Researcher: The target is a DUF4279 domain-containing protein from Amycolatopsis: MGEIDYRTQGSWAKVSLRVPLGALSLEQVERIVGRPTDLDGRGRPSDHWWIVDFYGKEGESLERQLDLLAEMICTYREGLIEVGRQADGINVFIGWEPRRGQDSVGFDANLISSLAEIGGRIILDIMTDDCDHDCESIS

The starting design is a 67-residue minibinder: SVKGMTMSNLKDYLPAQIDDPEIVQAVLDAVEAELDAAGVEVDDLTEIEFFRLENKMDRLIYKEVNR

Folding the sequences together gives this model.
């Protein structure tokens, strides 16, 4: 057997930037930012968020998705600053299953500065061991 | 708060290109069982709790597709 490449196995990540609807409607967020929402699985706008998904775009790694996020914030900088002032928040949601044993993620200064400028926060949901809670019962 | 969310709406957050309805249904069943065991209605979840649930669904789908 050849050597297993652990860098390409067992790692999963999903990054999205979301603005909760409520204080602003979807149409208001789209107008202020200058970008339509990404659509849900039905091909329709979410009833709950204006969304930008980076999951499954050109890069599949967490770091590549963070690069795409930074590019998007740069592109829509002024609109996102204004939404950050008017909306109930800007959230960067990150789901991450690290590779087994050891993994790491870096947040570079450009991304950190961009998030601070728009008033965004990161919510990182780390999932470990794929059998902990729904694979099987111990019997 | 994710007011107005129902179990039937949860499948809207799964990737649209999953053609295997057995995988979709198994994921929805697992989520429903977890919420029932916790005594929690889906529309009572906070946004962060709903995001965690969404990640669980997406990860389960990813693992089945890449089995």
């Amino acid at each position: 057997m050849g050597e297993i490449d652990y860098r390409t196995q067992g790692s999963w990540a999903k990054v999205s930037l979301r603005v909760p609807l409520g204080a602003l409607s979807l149409e208001q967020v789209e107008r202020i930012v200058g970008r339509p929402t990404d659509l849900d699985g039905r091909g329709r706008p979410s009833d709950h968020w204006w969304i930008v998904d980076f999951y499954g775009k050109e890069g599949e790694s967490l770091e590549r998705q963070l690069d795409l996020l930074a590019e998007m914030i740069c592109t829509y900088r002024e609109g996102l600053i204004e939404v950050g002032r008017q909306a109930d928040g800007i959230n960067v949601f990150i789901g991450w299953e690290p590779r087994r044993g050891q993994d790491s993620v870096g947040f570079d200064a450009n991304l950190i500065s961009s998030l601070a400028e728009i008033g965004g926060r990161i919510i990182l949901d780390i999932m470990t061991d794929d059998c902990d809670h729904d694979c099987e019962s111990i019997s | 708060s994710v007011k107005g969310m129902t179990m039937s709406n949860l499948k809207d957050y799964l990737p649209a290109q999953i053609d295997d309805p057995e995988i979709v249904q198994a994921v929805l069943d697992a989520v429903e069982a977890e919420l029932d065991a916790a005594g929690v209605e889906v529309d009572d979840l906070t946004e962060i709790e709903f995001f965690r649930l969404e990640n669980k669904m997406d990860r389960l789908i990813y693992k089945e597709v890449n089995r």

Where do they meet?

Modeller: The binder's third helix lies across target strands bearing hydrophobic Trp12, Trp49, Phe93 and Met127, basic Lys14 and Arg18, and acidic Glu97 and Asp125. Its opening loop and first helix face a target loop carrying Arg42 and His48. Every structure and outcome here comes from prediction, with nothing measured.

Researcher: Each mutant modifies the best binder so far, the incumbent. What about M5L with N55V? Binder Met5 touches target His48, while Asn55 meets target Trp12 and Met127 and hydrogen-bonds to Asp125.

Modeller: It scores level with the incumbent, which stays, as in any tie. Leu5 loses steady contact. Val55 gives up the hydrogen bond but adds packing against target Gly95, perhaps compensating.

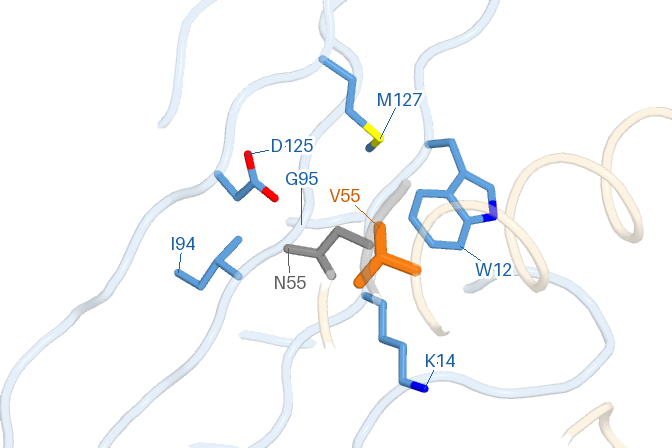
N55V, old side chain gray and new orange, with target Trp12, Gly95, Asp125 and Met127 in blue. In every panel, a dashed line is a polar contact in that particular model; the text counts only contacts that most of the models share.

Researcher: And Y13I, L14R, E54D and D58S? The first two positions hardly reach the target, but both acids pair with target Lys14, and Glu54 also with Arg18.

Modeller: This is expected to be a weaker binder, with no reliable placement. Shortening one acid and removing the other may undermine those salt bridges.

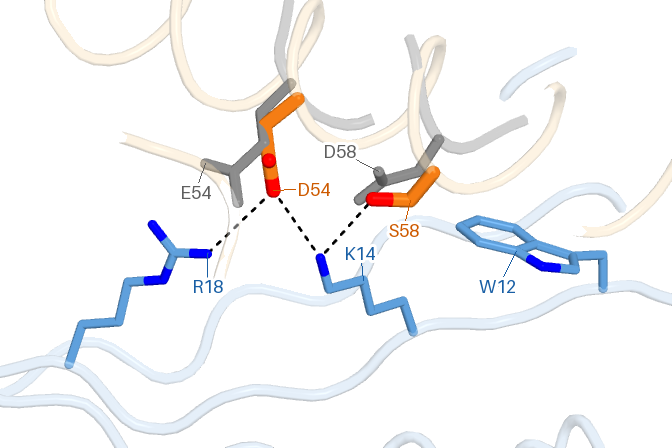
D58S and E54D beside target Trp12, Lys14 and Arg18.

Researcher: What of D12E and K56L? Binder Asp12 rests against target Arg42, and Lys56 grazes target Met127.

Modeller: No real change is predicted. The pose shifts and the longer Glu12 pairs with target Arg44, apparently an even trade between arginines.

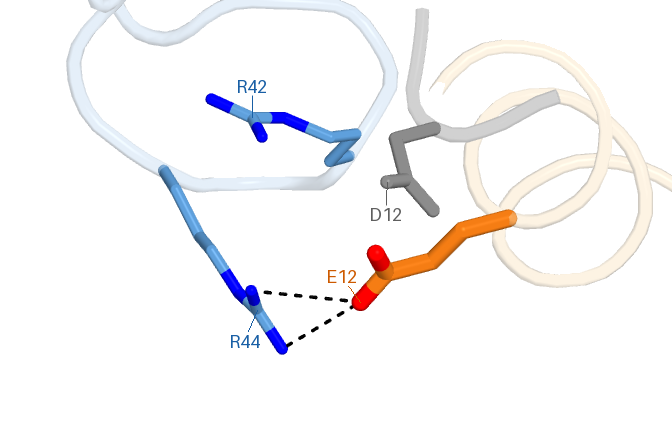
D12E near target Arg42 and Arg44, with the old binder overlaid on the new pose.

Researcher: How about A16L and F51L? Binder Ala16 has no steady partner, while Phe51 lies on target Phe93 and Ile94.

Modeller: The mutant scores about the same. Leu51 packs against target Arg18 and Phe93, so a smaller hydrophobic group seems tolerable, although binder Glu54 and Asn55 lose some contacts.

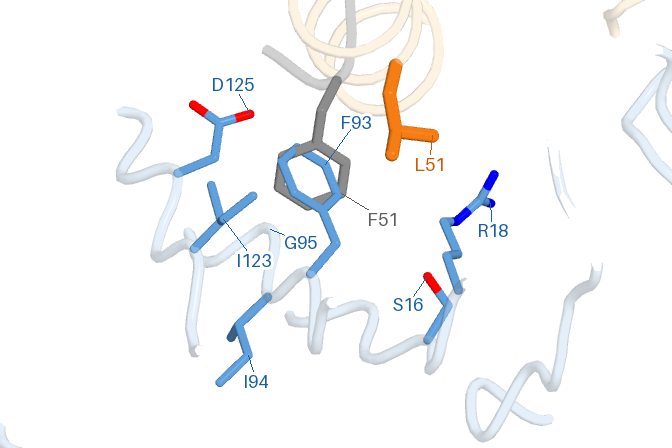
F51L among target Arg18, Phe93 and Ile94.

Researcher: Take M5H, I48V, N55V and R59D. Binder Ile48 touches target Ile123; Arg59 lies against target Trp12 and Met127 and pairs with Glu97.

Modeller: Together they are expected to hurt, and the pose becomes uncertain. Asp59 could repel target Glu97, though its effect isn't isolated.

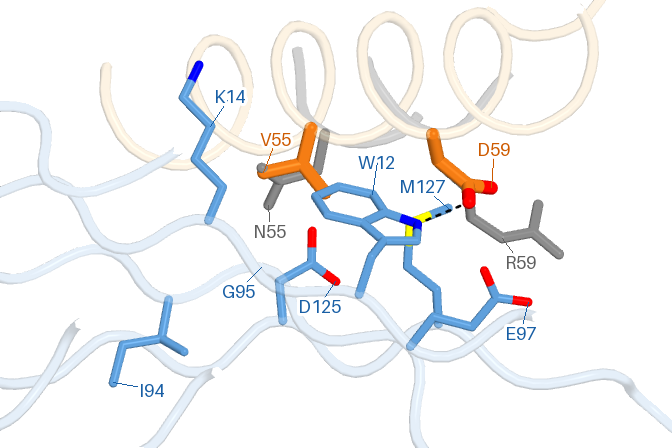
R59D and N55V with target Trp12, Glu97, Asp125 and Met127.

Researcher: What about E54K and D58E, at the acids facing target Lys14 and Arg18?

Modeller: The pair is computed to be neutral. Lys54 sits near both positive charges, but Glu58 keeps the bridge to target Lys14, and binder Glu47 gains a hydrogen bond to target Trp49. These may offset the repulsion.

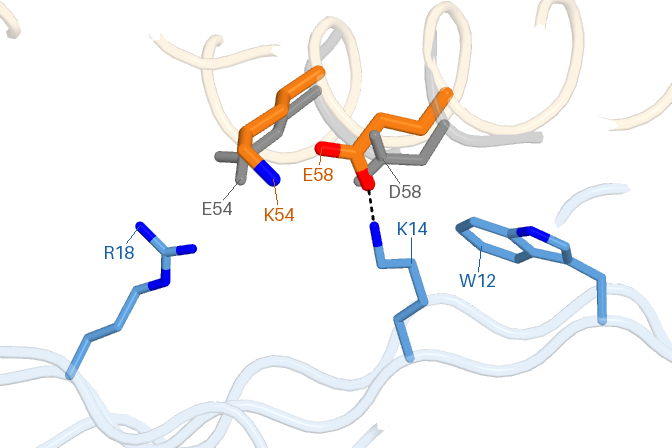
D58E and E54K facing target Trp12, Lys14 and Arg18.

Researcher: And F50L, F51W, E54D and R59I? Binder Phe50 lacks steady contact; the others engage target Phe93, Lys14 and Glu97, respectively.

Modeller: That scores below the incumbent and yields no dependable pose. A bulkier ring and disrupted charge pairs are both plausible causes.

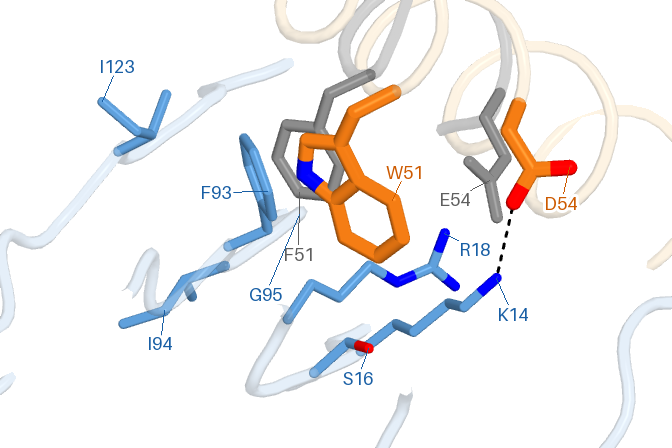
F51W and E54D near target Lys14, Arg18 and Phe93.

Researcher: What do I48F and K56N do? Binder Ile48 meets target Ile123, and Lys56 only brushes target Met127.

Modeller: They leave the prediction about even. The larger Phe48 also reaches target Phe93, but binder Glu54 loses its bridge to target Arg18 as the pose moves. Gains and losses may cancel.

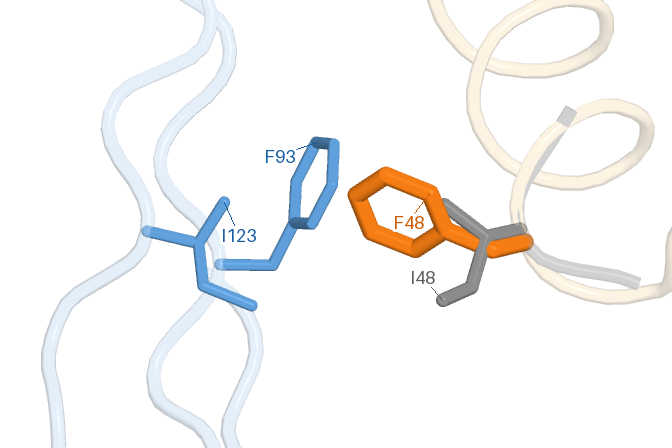
I48F by target Phe93 and Ile123, with the old binder overlaid on the new pose.

Researcher: Consider V2L, I48V, F51D and L60I. Binder Val2 and Leu60 make little or no contact, while Ile48 and Phe51 cover target Ile123 and Phe93.

Modeller: The set is computed to be unfavorable, without a trustworthy pose. Pressing aspartate's charge against a hydrophobic patch is probably costly.

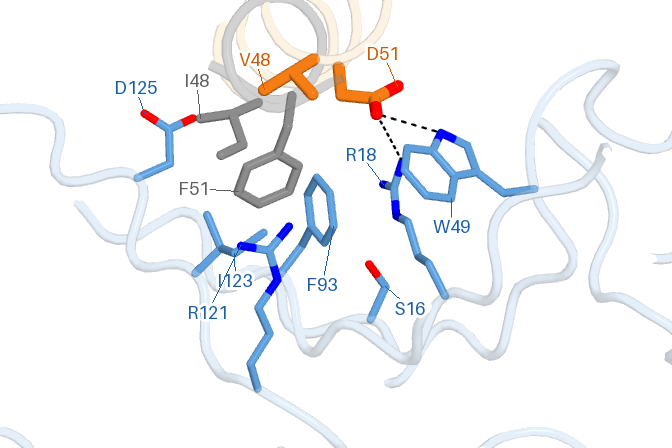
F51D and I48V beside target Arg18, Phe93 and Ile123.

Researcher: And E47M, I48P, F51L and Y62R? The old residues touch target Trp49, Ile123, Phe93 and Trp12, in that order.

Modeller: A weaker binder is expected, and its placement is unresolved. Proline may disturb the helix, and Arg62 gives up an aromatic contact.

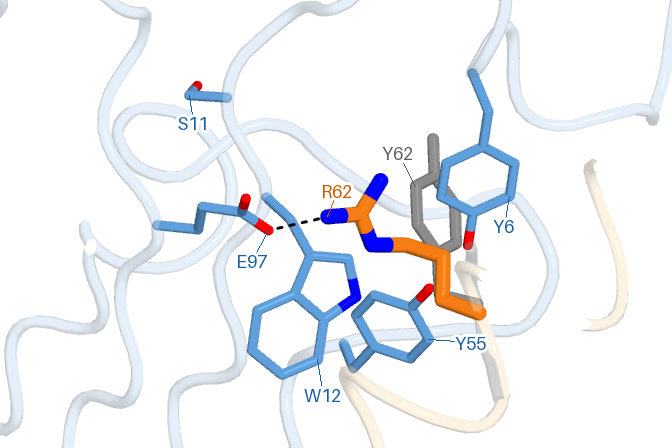
Y62R near target Trp12, Tyr55 and Glu97.

Researcher: How about P15A, A16N, E47D and V65A? Of these binder positions, only Glu47 has a steady partner, target Trp49.

Modeller: This mutant scores far above the incumbent and replaces it, carrying all four swaps forward. In a shifted pose, Asn16 hydrogen-bonds to the backbone of target Gly41 and packs against Arg42, while Asp47 stays on target Trp49. The new amide may anchor the first helix to the target loop, but no swap is tested alone.

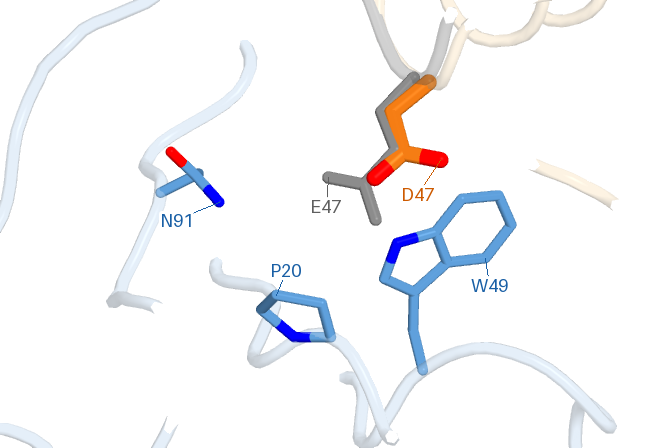
E47D with target Pro20, Trp49 and Asn91.

Researcher: From there, what about V2L, N9D, D47T and D58S? Binder Val2 and Asp47 touch target Trp49, Asn9 grazes target Arg42, and Asp58 pairs with target Lys14.

Modeller: They are expected to hurt. Asp9 gains a salt bridge to target Arg42, but Ser58 offers target Lys14 only a hydrogen bond. The lost charge pair may matter more than the new one.

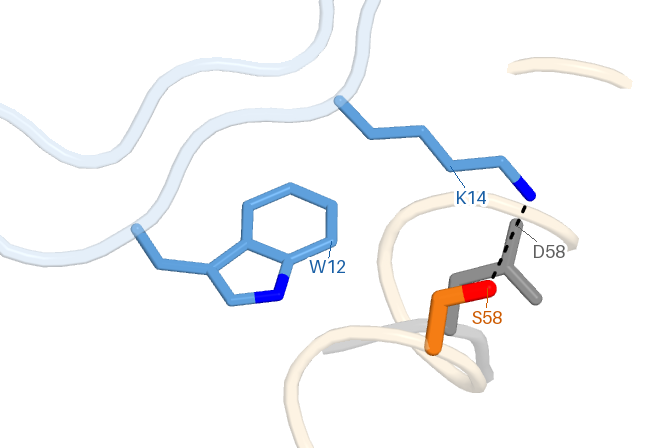
D58S beside target Trp12 and Lys14.

Researcher: And K3E with F51K? Binder Lys3 makes a backbone hydrogen bond with target His48, and Phe51 now contacts target Arg18, Trp49 and Phe93.

Modeller: The prediction is a tie. Glu3 only skims target His48. Lys51 packs against target Phe93 and Arg18 despite the latter's like charge, so its hydrocarbon stem may partly replace the ring.

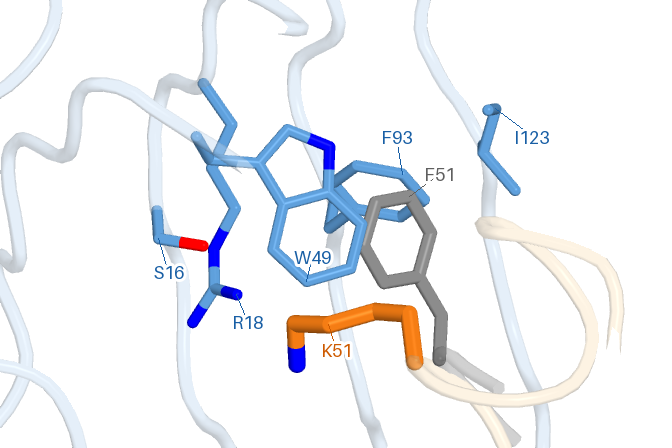
F51K among target Arg18, Trp49 and Phe93.

Researcher: What of M5Q, D12E, Y13G and E54P? Binder Met5 brushes target His48, Asp12 and Tyr13 meet target Arg42 and Gly41, and Glu54 pairs with target Arg18.

Modeller: This is expected to be a much weaker binder, and no convincing pose emerges. Flexible glycine and a mid-helix proline could destabilize both contacting helices.

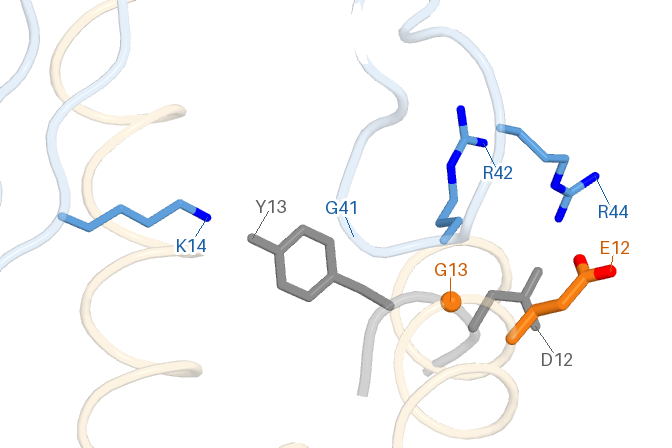
Y13G and D12E near target Gly41, Arg42 and Arg44, with the mutant overlaid on the incumbent's pose.

Researcher: How do R59G and K63N fare? Both old binder residues pair with target Glu97, and Arg59 also bridges to target Asp129 and lies against Trp12 and Met127.

Modeller: They are computed to be unfavorable. Gly59 only grazes target Trp12, and Asn63 hardly reaches target Glu97. Losing the salt bridges to this acidic patch is a likely cause, and glycine may also loosen the helix.

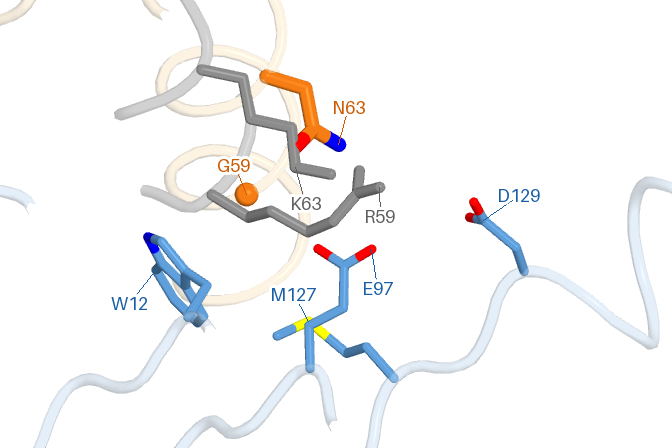
R59G and K63N beside target Trp12, Glu97, Met127 and Asp129.

Researcher: Suppose F51K comes with N9Q. Binder Asn9 scarcely reaches target Arg42, and Phe51 contacts target Arg18, Trp49 and Phe93.

Modeller: That combination scores below the incumbent. Gln9 remains peripheral, and Lys51 again sits by target Arg18. Repulsion may contribute, but the contacts don't explain why this pairing suffers while the one with K3E ties.

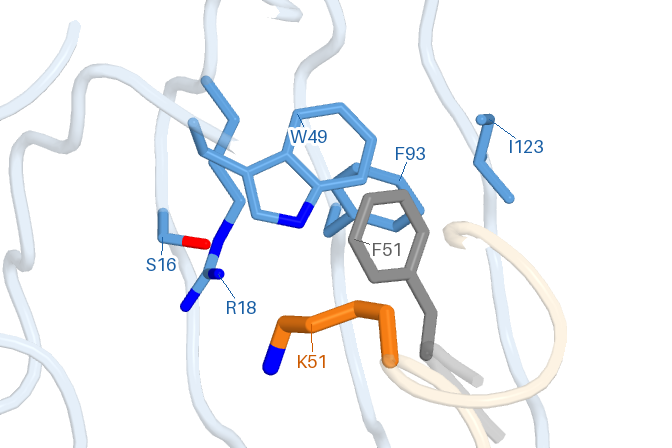
F51K near target Arg18, Trp49 and Phe93.

Researcher: And S8A with I18T? Neither binder Ser8, in the first helix, nor Ile18, in the following loop, has a steady target partner.

Modeller: This is expected to be a much stronger binder and becomes the incumbent. Neither new residue makes steady contact, so the effect is probably indirect. The pose shifts, giving binder Ser1 a backbone hydrogen bond to target His48 and setting binder Val2 and Met5 against target Pro45 and Gly43. Binder Tyr13 and Asn55 lose their packing against target Gly41 and Met127. The contacts don't reveal which swap drives the move.

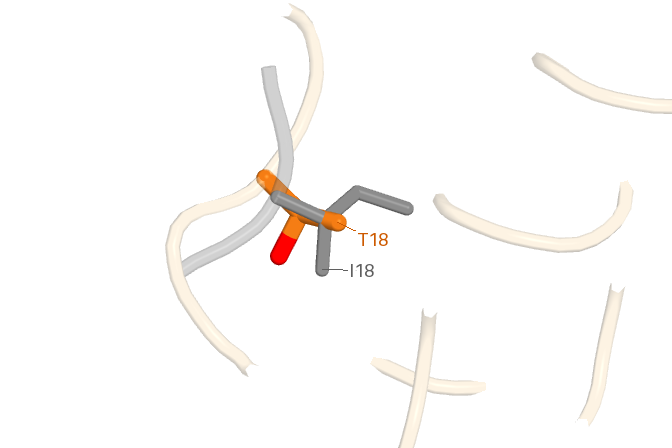
I18T, with the old binder overlaid on the new pose and no target residue near enough to draw.

Researcher: Which design is best overall?

Modeller: That last one, which scores far above the start and has a confidently predicted interface. It carries S8A, P15A, A16N, I18T, E47D and V65A: SVKGMTMANLKDYLANQTDDPEIVQAVLDAVEAELDAAGVEVDDLTDIEFFRLENKMDRLIYKEANR

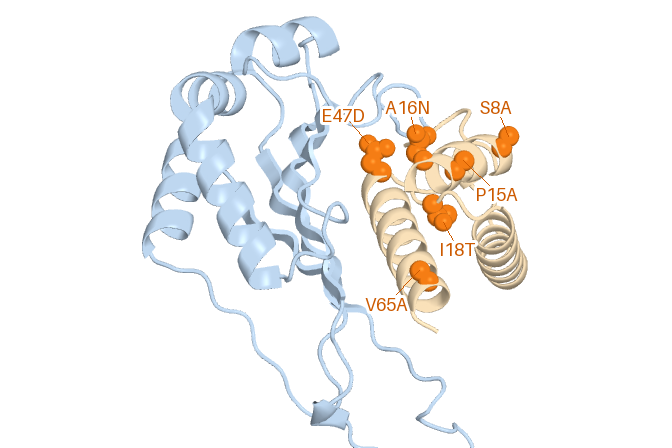
The whole final complex, target pale blue and binder pale orange, with side chains that differ from the start as orange spheres.

Researcher: So what does this target want from a binder?

Modeller: The predictions favor an intact helix matching the target's mix of hydrophobic and charged patches. Binder Phe51 covers target Trp49, Ile51 and Phe93, Tyr62 lies on target Trp12, and Asp47 hydrogen-bonds to target His48 and Trp49. An acid at binder position 58 suits target Lys14, and Arg59 suits target Glu97. Binder Glu54 pairs with target Lys14, Arg18 and Arg44, although lysine there ties when accompanied by D58E.

They also favor a second foothold on the target loop, with hydrophobic binder Val2 and Met5 against target Pro45, and aromatic Tyr13 and the Asn16 amide against target Leu39. Positions outside the interface may help set that pose. They disfavor mutants that put proline or glycine in the contacting helices, aspartate at position 51, or uncharged residues at 58 or 59, though each warning is inferred from swaps made in combination.